Q: What surface does this nanobody cover on its target, the ParE toxin of the parDE toxin-antitoxin system?

Target: MYQIFTANPKTEKILRKNIEFKQEIKNKLDKLKENPYKANNAHTLHGELKGKWTCWLGANIRAIYTINEKEKLIIIEAVGTHKIY

Starting binder: QVQLVESGGGLVQAGGSLRLSCAASGSSFSDRAFGWYRQAPGKQRELVAAITSDDRTYYADSVKGRFTISRGNAKNTVYLQMNSLSVEDTAVYYCAAYPPSGGSGKSSSFGYAYWGQGTQVTVSS

Folding the sequences together gives this model.
Amino acid sequence: MYQIFTANPKTEKILRKNIEFKQEIKNKLDKLKENPYKANNAHTLHGELKGKWTCWLGANIRAIYTINEKEKLIIIEAVGTHKIY
Amino acid sequence: QVQLVESGGGLVQAGGSLRLSCAASGSSFSDRAFGWYRQAPGKQRELVAAITSDDRTYYADSVKGRFTISRGNAKNTVYLQMNSLSVEDTAVYYCAAYPPSGGSGKSSSFGYAYWGQGTQVTVSS
Repeated sequence: MYQIFTANPKTEKILRKNIEFKQEIKNKLDKLKENPYKANNAHTLHGELKGKWTCWLGANIRAIYTINEKEKLIIIEAVGTHKIY
Repeated sequence: QVQLVESGGGLVQAGGSLRLSCAASGSSFSDRAFGWYRQAPGKQRELVAAITSDDRTYYADSVKGRFTISRGNAKNTVYLQMNSLSVEDTAVYYCAAYPPSGGSGKSSSFGYAYWGQGTQVTVSS
């Protein structure tokens, strides 16, 4: 099972607020920890975000993250609407 | 409840080393993940290193190869060994504790990170 960290406190605060009020987002994060390559419509990004992943968390919210497969870690760099791309 | 106290910061010449400590009080230290974050003047606080309860580690690209995070479960302390310091490493360094994986703080308490008050690291050229 992967461990999630956030890259910055802004992202942590957004996740915390959404988790407290939306069970769907909490469930999506749990599935991400099980398989960050397939859960929640995960796919890779291109261009300036090449090497990063995105997935849906529900409620029109998505995450941008990187995966450290050797250590089984997920670093969430941004959470928000489609404007985080 | 967790309280975190960072120590070991100070003034160091470029090329030097420092070892930061984060003393954690409260229960479940061995079941927690920890992160070291830093905030340089005028910048956002950023994750520089992290360690899981089972000693898996993360390093930001800017510190990879120079910084080492570790934990001493017997002393309830997380460490950040910082080598080959440069002026760009000048920042306030913060320790953060994540909820335990096996407690009531499952995924729903993911955002309940506890923060220390920080320790200043200043690298002179």

A: It covers strands from both ends of the toxin's chain, neighbouring loops and a helical patch. Every structure and effect described here comes from computation, not measurement. Numbering runs sequentially along each chain, without an antibody scheme. Each step is made on the best design so far, the incumbent, and compared with it.

Q: In which direction does F110I push predicted binding?

A: Nowhere; it stays about level, so the incumbent remains. In the binder's CDR3 loop, Phe110 rests against target Ile4 and Ile19. Isoleucine keeps Ile4 and trades Ile19 for Leu15 and Leu29, suggesting that this greasy patch accepts more than one hydrophobic shape.

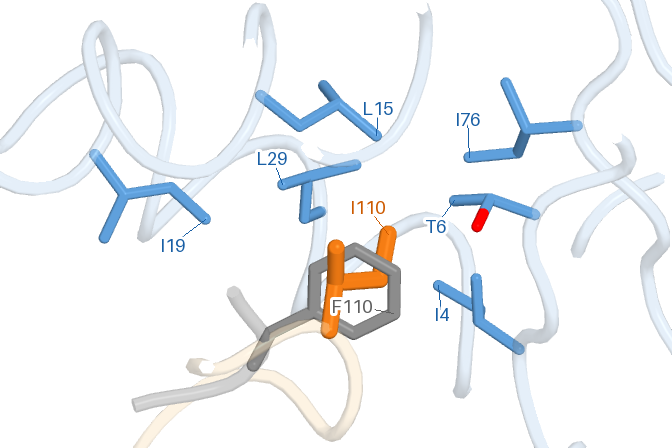
F110I is shown near target Ile4, Leu15, Ile19 and Leu29, with the old side chain gray, the new one orange and target residues blue. In every panel, a dashed line is a polar contact in that particular model; the description keeps to bonds found in a majority of the models.

Q: Is the T52L version a better binder than the incumbent?

A: No, it is predicted to be poorer. Thr52 in CDR2 lies against target strand residues Gln3 and Phe5. The leucine variant cannot be placed reliably, so crowding by the larger side chain is only an inference.

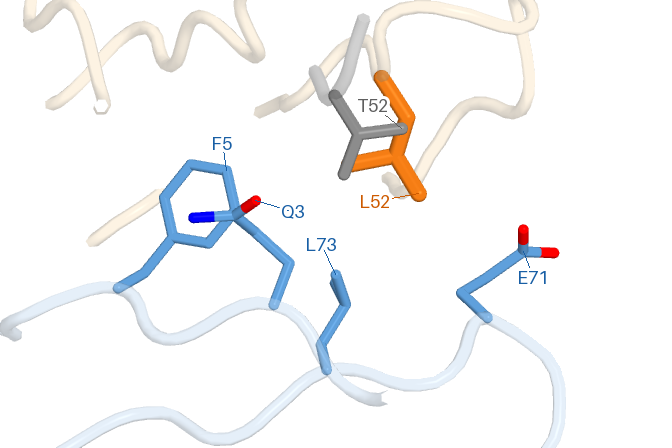
T52L is shown with target Gln3, Phe5 and Leu73.

Q: Weaker or stronger with T52H?

A: Much weaker, by prediction. Threonine's fit against target Gln3 and Phe5 gives way to an uncertain binding arrangement. Histidine and leucine differ chemically but both exceed threonine in size, which suggests limited room.

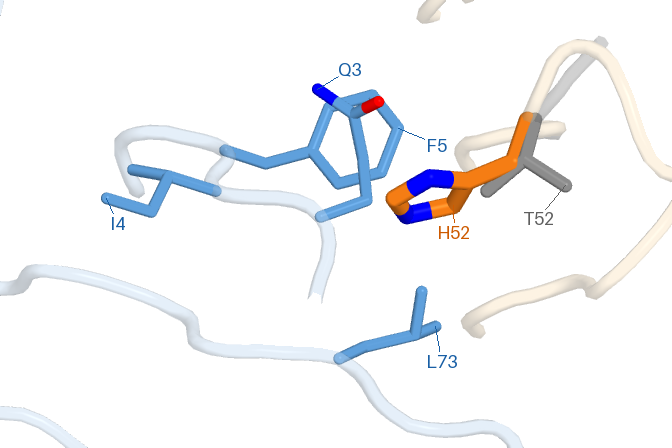
T52H is laid onto the earlier design's pose beside target Gln3 and Phe5.

Q: Does S107Y+F110L bind more tightly or more loosely?

A: Neither; it is expected to bind about as well, and is not kept. In CDR3, Tyr107 only grazes target Ile19 and Lys26, as serine does, so the ring adds little contact. Leu110 retains target Ile4 but loses Ile19.

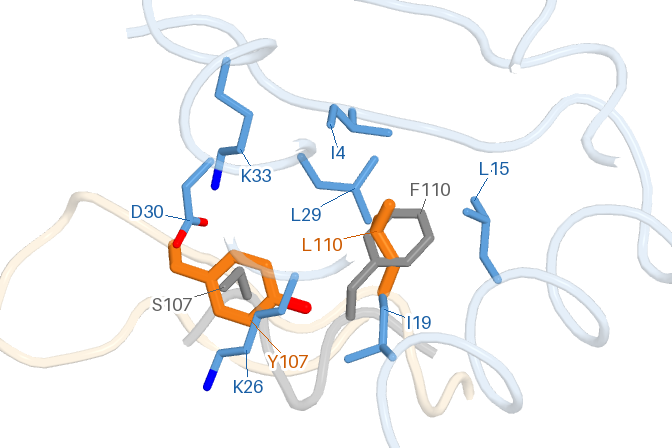
S107Y+F110L is shown with target Ile4, Ile19 and Lys26.

Q: Which way does R56A move predicted binding?

A: Sharply downward. Arg56 in CDR2 hydrogen-bonds to the backbone of target Glu71 and Lys72 and leans on Glu71. Alanine has neither the reach nor the side-chain donors for this, which probably explains why the variant finds no dependable placement.

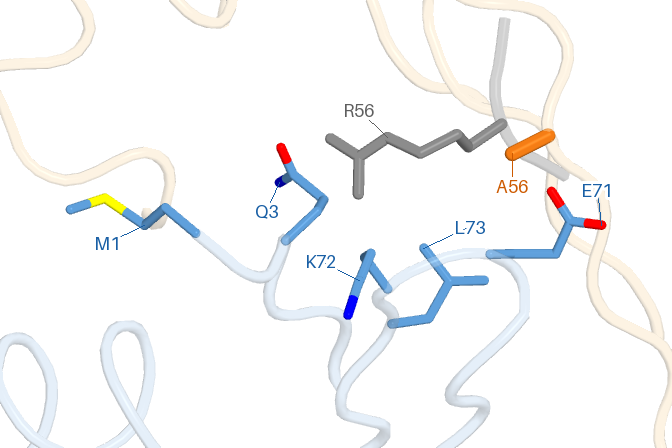
R56A is shown with target Glu71 and Lys72.

Q: Does F110L alone make a better binder?

A: No, the two are computed to be on par, and the incumbent stays. Leucine again holds target Ile4 without Ile19, while the backbone of binder Ser107 gains a hydrogen bond to target Asp30. An aromatic ring seems optional at position 110.

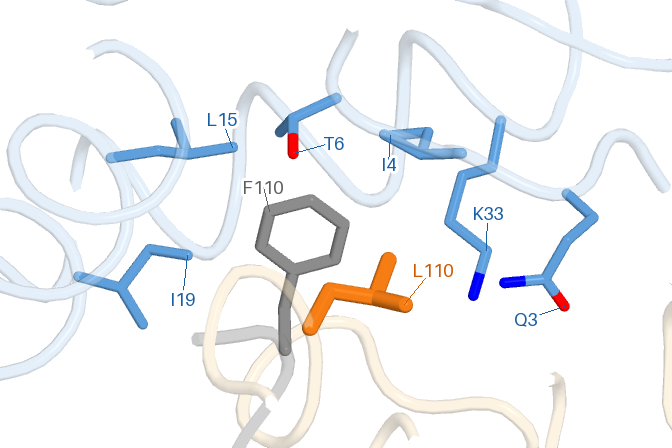
F110L is shown with target Ile4, Leu15 and Ile19.

Q: Is the binder weaker or stronger with Y98P?

A: Far weaker in the prediction. Tyr98 in CDR3 sits against target Phe5 and hydrogen-bonds to the backbone of Thr6; with proline, the binder's placement is uncertain. Proline removes the aromatic ring and restricts the backbone, and either could be responsible.

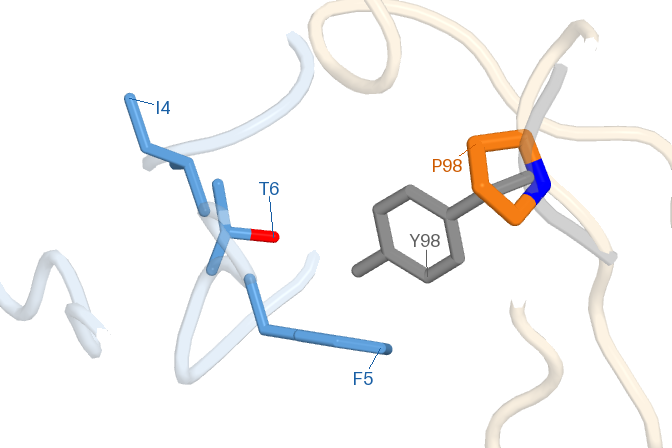
Y98P is shown with target Ile4, Phe5 and Thr6.

Q: Does Y112M tighten or loosen binding?

A: Neither; modelled binding is similar, so it is not adopted. Tyr112 in CDR3 contacts target Arg16 and Glu20. Methionine instead lies against Glu12 on the target helix and hydrogen-bonds to it through its own backbone, apparently an even trade.

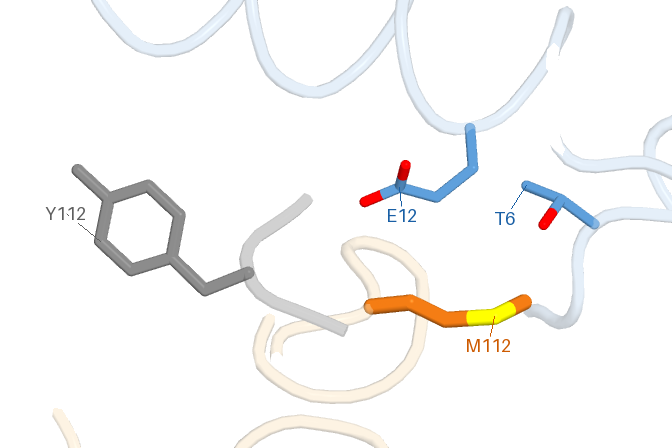
Y112M is shown near target Thr6 and Glu12, with the old binder laid onto the new pose.

Q: Where does Y58L+Y112E push predicted binding?

A: Downward. In the incumbent, Tyr58 in CDR2 covers target Ile75, and Tyr112 meets target Arg16 and Glu20. The variant has no trustworthy arrangement to compare. Losing a ring at 58 or adding charge at 112 could hurt, but the pair does not separate them.

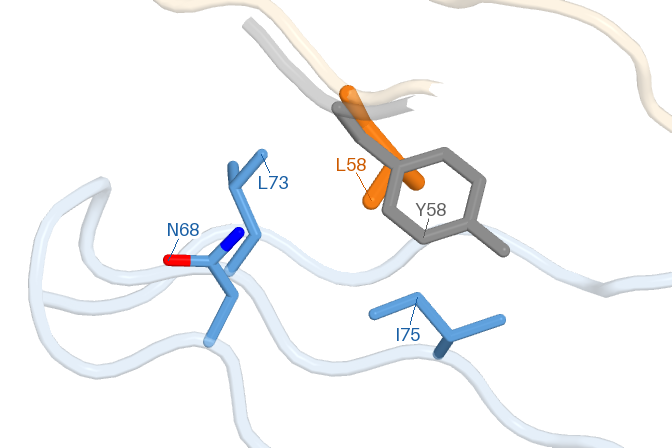
Y58L is shown with target Asn68, Leu73 and Ile75.

Q: Is the Y112I version better than the incumbent?

A: Yes, it is predicted to bind better and becomes the incumbent. Tyrosine's packing against target Arg16 and Glu20 is replaced by packing against Glu12, plus hydrogen bonds from the Ile112 backbone to Glu12 and Arg16. Methionine makes only the first of those bonds, so branched isoleucine may hold the backbone in a more suitable shape.

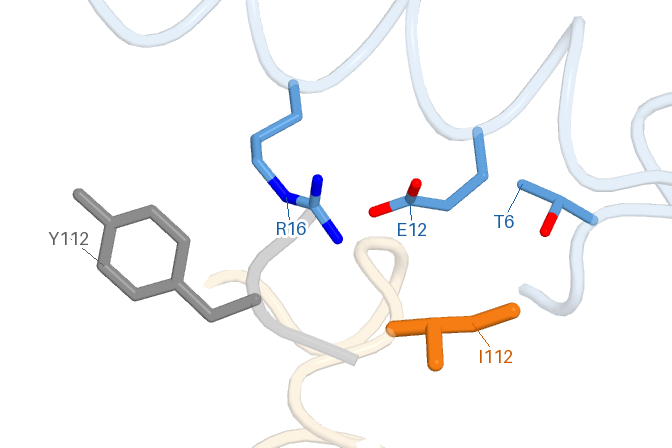
Y112I is shown near target Glu12 and Arg16, with the old binder laid onto the new pose.

Q: Weaker or stronger on adding S109N?

A: Neither, by prediction, and serine stays. Ser109 in CDR3 has no consistent target contact, and asparagine merely brushes target Lys26, probably too lightly to matter.

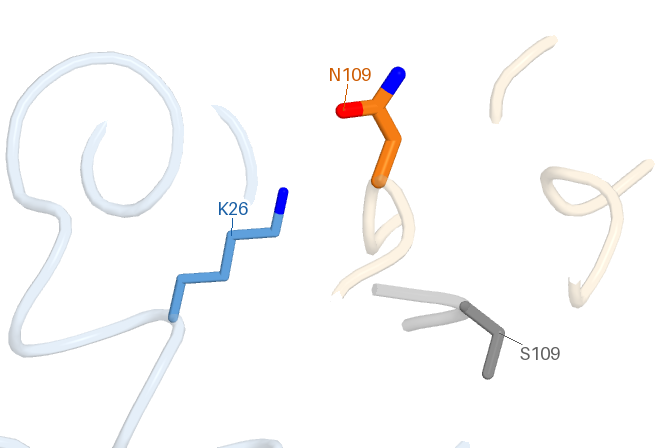
S109N is shown near target Lys26, with the old binder laid onto the new pose.

Q: Does the Y58V variant hold on more tightly or more loosely?

A: More loosely, as modelled. Valine keeps tyrosine's contact with target Ile75, and both it and binder Arg56 now touch target Leu73. However, binder Tyr98 loses its hydrogen bonding to target Thr6, and Ile112 its bond to target Arg16. The smaller side chain may change how the whole binder sits.

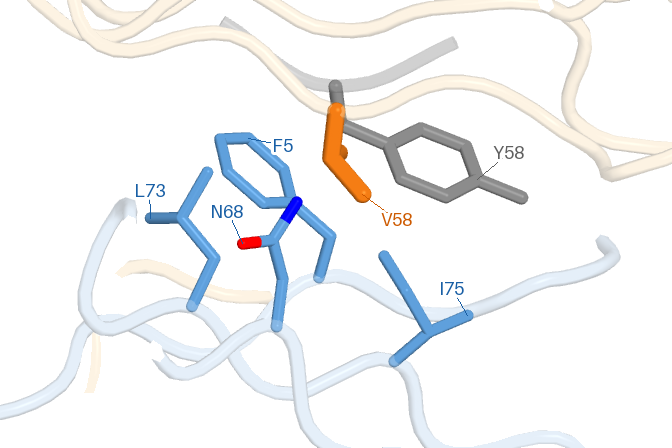
Y58V is shown with target Phe5, Leu73 and Ile75.

Q: In which direction does G111E take predicted binding?

A: Steeply upward, and it joins Y112I in the incumbent. Gly111 in CDR3 scarcely reaches target Glu12, whereas glutamate lies against target Arg16, where added contact and opposite charge plausibly help.

Elsewhere, binder Tyr37 gains contact with target Pro9, Phe110 with target Glu12, and Arg56 hydrogen-bonds to target Gln3. Binder Tyr37 and Tyr98 lose their hydrogen bonds to target Thr6, so those bonds appear dispensable here.

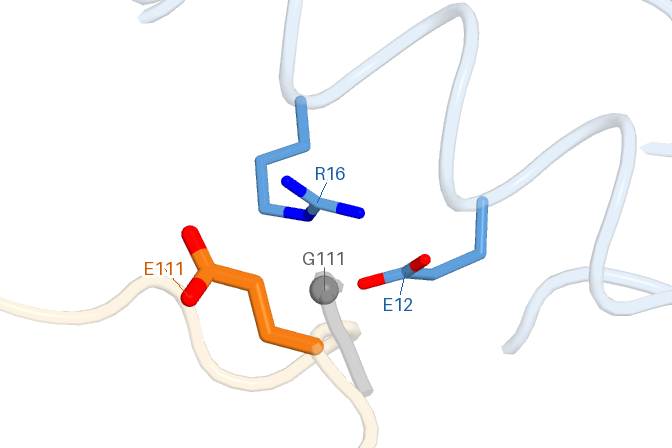
G111E is shown with target Glu12 and Arg16.

Q: Does P99N+S108L give a better binder?

A: Yes, it is computed to be better, and both CDR3 mutations carry forward. Ser108 only skims target Ile19 and Lys26, while leucine settles against both and Arg16. That suits leucine, since lysine and arginine have greasy stems beneath their charged tips.

Neither proline nor asparagine at 99 makes steady target contact, but the swap could alter the loop's shape, so neither mutation earns sole credit. Binder Glu111 also comes close to the like-charged target Glu12, a possible cost.

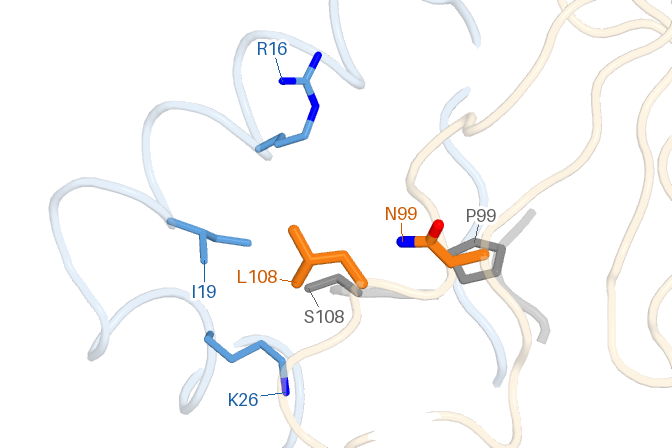
P99N+S108L is shown with target Arg16, Ile19 and Lys26.

Q: Weaker or stronger with A50M?

A: Weaker, the prediction says. Ala50 in CDR2 touches target Phe5, and methionine adds Leu73. Binder Arg56 loses hydrogen bonds to target Gln3 and the Glu71 backbone, instead resting on Gln3 and bonding to the Met1 backbone. Binder Asp54 gains a bond to Gln3, while Phe110 leaves target Ile4. The added bulk seems to displace useful contacts.

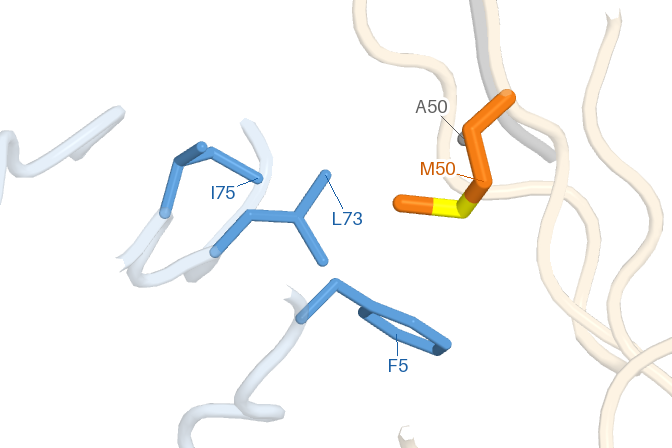
A50M is shown with target Phe5, Leu73 and Ile75.

Q: On this incumbent, does T52L bind more tightly or more loosely?

A: Far more loosely, by prediction. Leucine retains threonine's contacts with target Gln3 and Phe5 and adds Leu73, which binder Tyr58 also picks up. Yet binder Arg56 stops leaning on target Glu71, and Phe110 loses target Thr6. Again, a larger residue at 52 appears to disturb the fit.

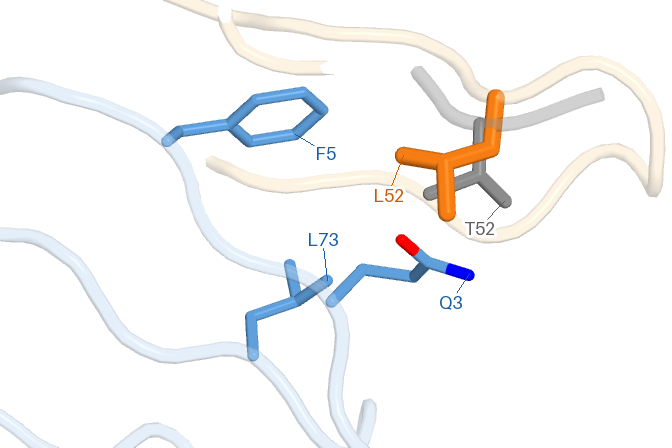
T52L is shown with target Gln3, Phe5 and Leu73.

Q: Which design ranks highest overall?

A: The one carrying P99N+S108L+G111E+Y112I. It is predicted to bind far better than the start, and its interface is modelled with confidence.

Its sequence: QVQLVESGGGLVQAGGSLRLSCAASGSSFSDRAFGWYRQAPGKQRELVAAITSDDRTYYADSVKGRFTISRGNAKNTVYLQMNSLSVEDTAVYYCAAYNPSGGSGKSLSFEIAYWGQGTQVTVSS

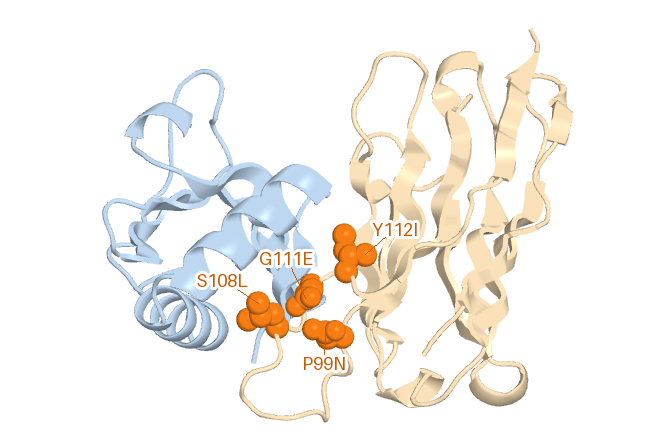
The whole final complex is shown with the target pale blue, the binder pale orange and the side chains that differ from the start as orange spheres.

Q: What does this target want from a binder?

A: Over the strands, the predictions favor compact binder residues around target Phe5, namely Ala50 and Thr52, with Tyr98 against that ring and Tyr58 over target Ile75. They also favor the long hydrogen-bond donor Arg56, reaching target Gln3 and the backbone of Glu71 and Lys72.

Other binder contacts are present but untested: Ala33 meets target Phe5, Leu47 pairs backbones with target Ala7, and framework Tyr37, Arg45 and Trp115 surround target Pro9.

Over the helical patch, the predictions favor a CDR3 with Leu108 (tested only alongside Asn99), a hydrophobic residue at 110, glutamate at 111 beside target Arg16, and isoleucine at 112 against target Glu12. They argue against extra bulk at 50 or 52, cutting Arg56 back to alanine, shrinking Tyr58, and proline at 98.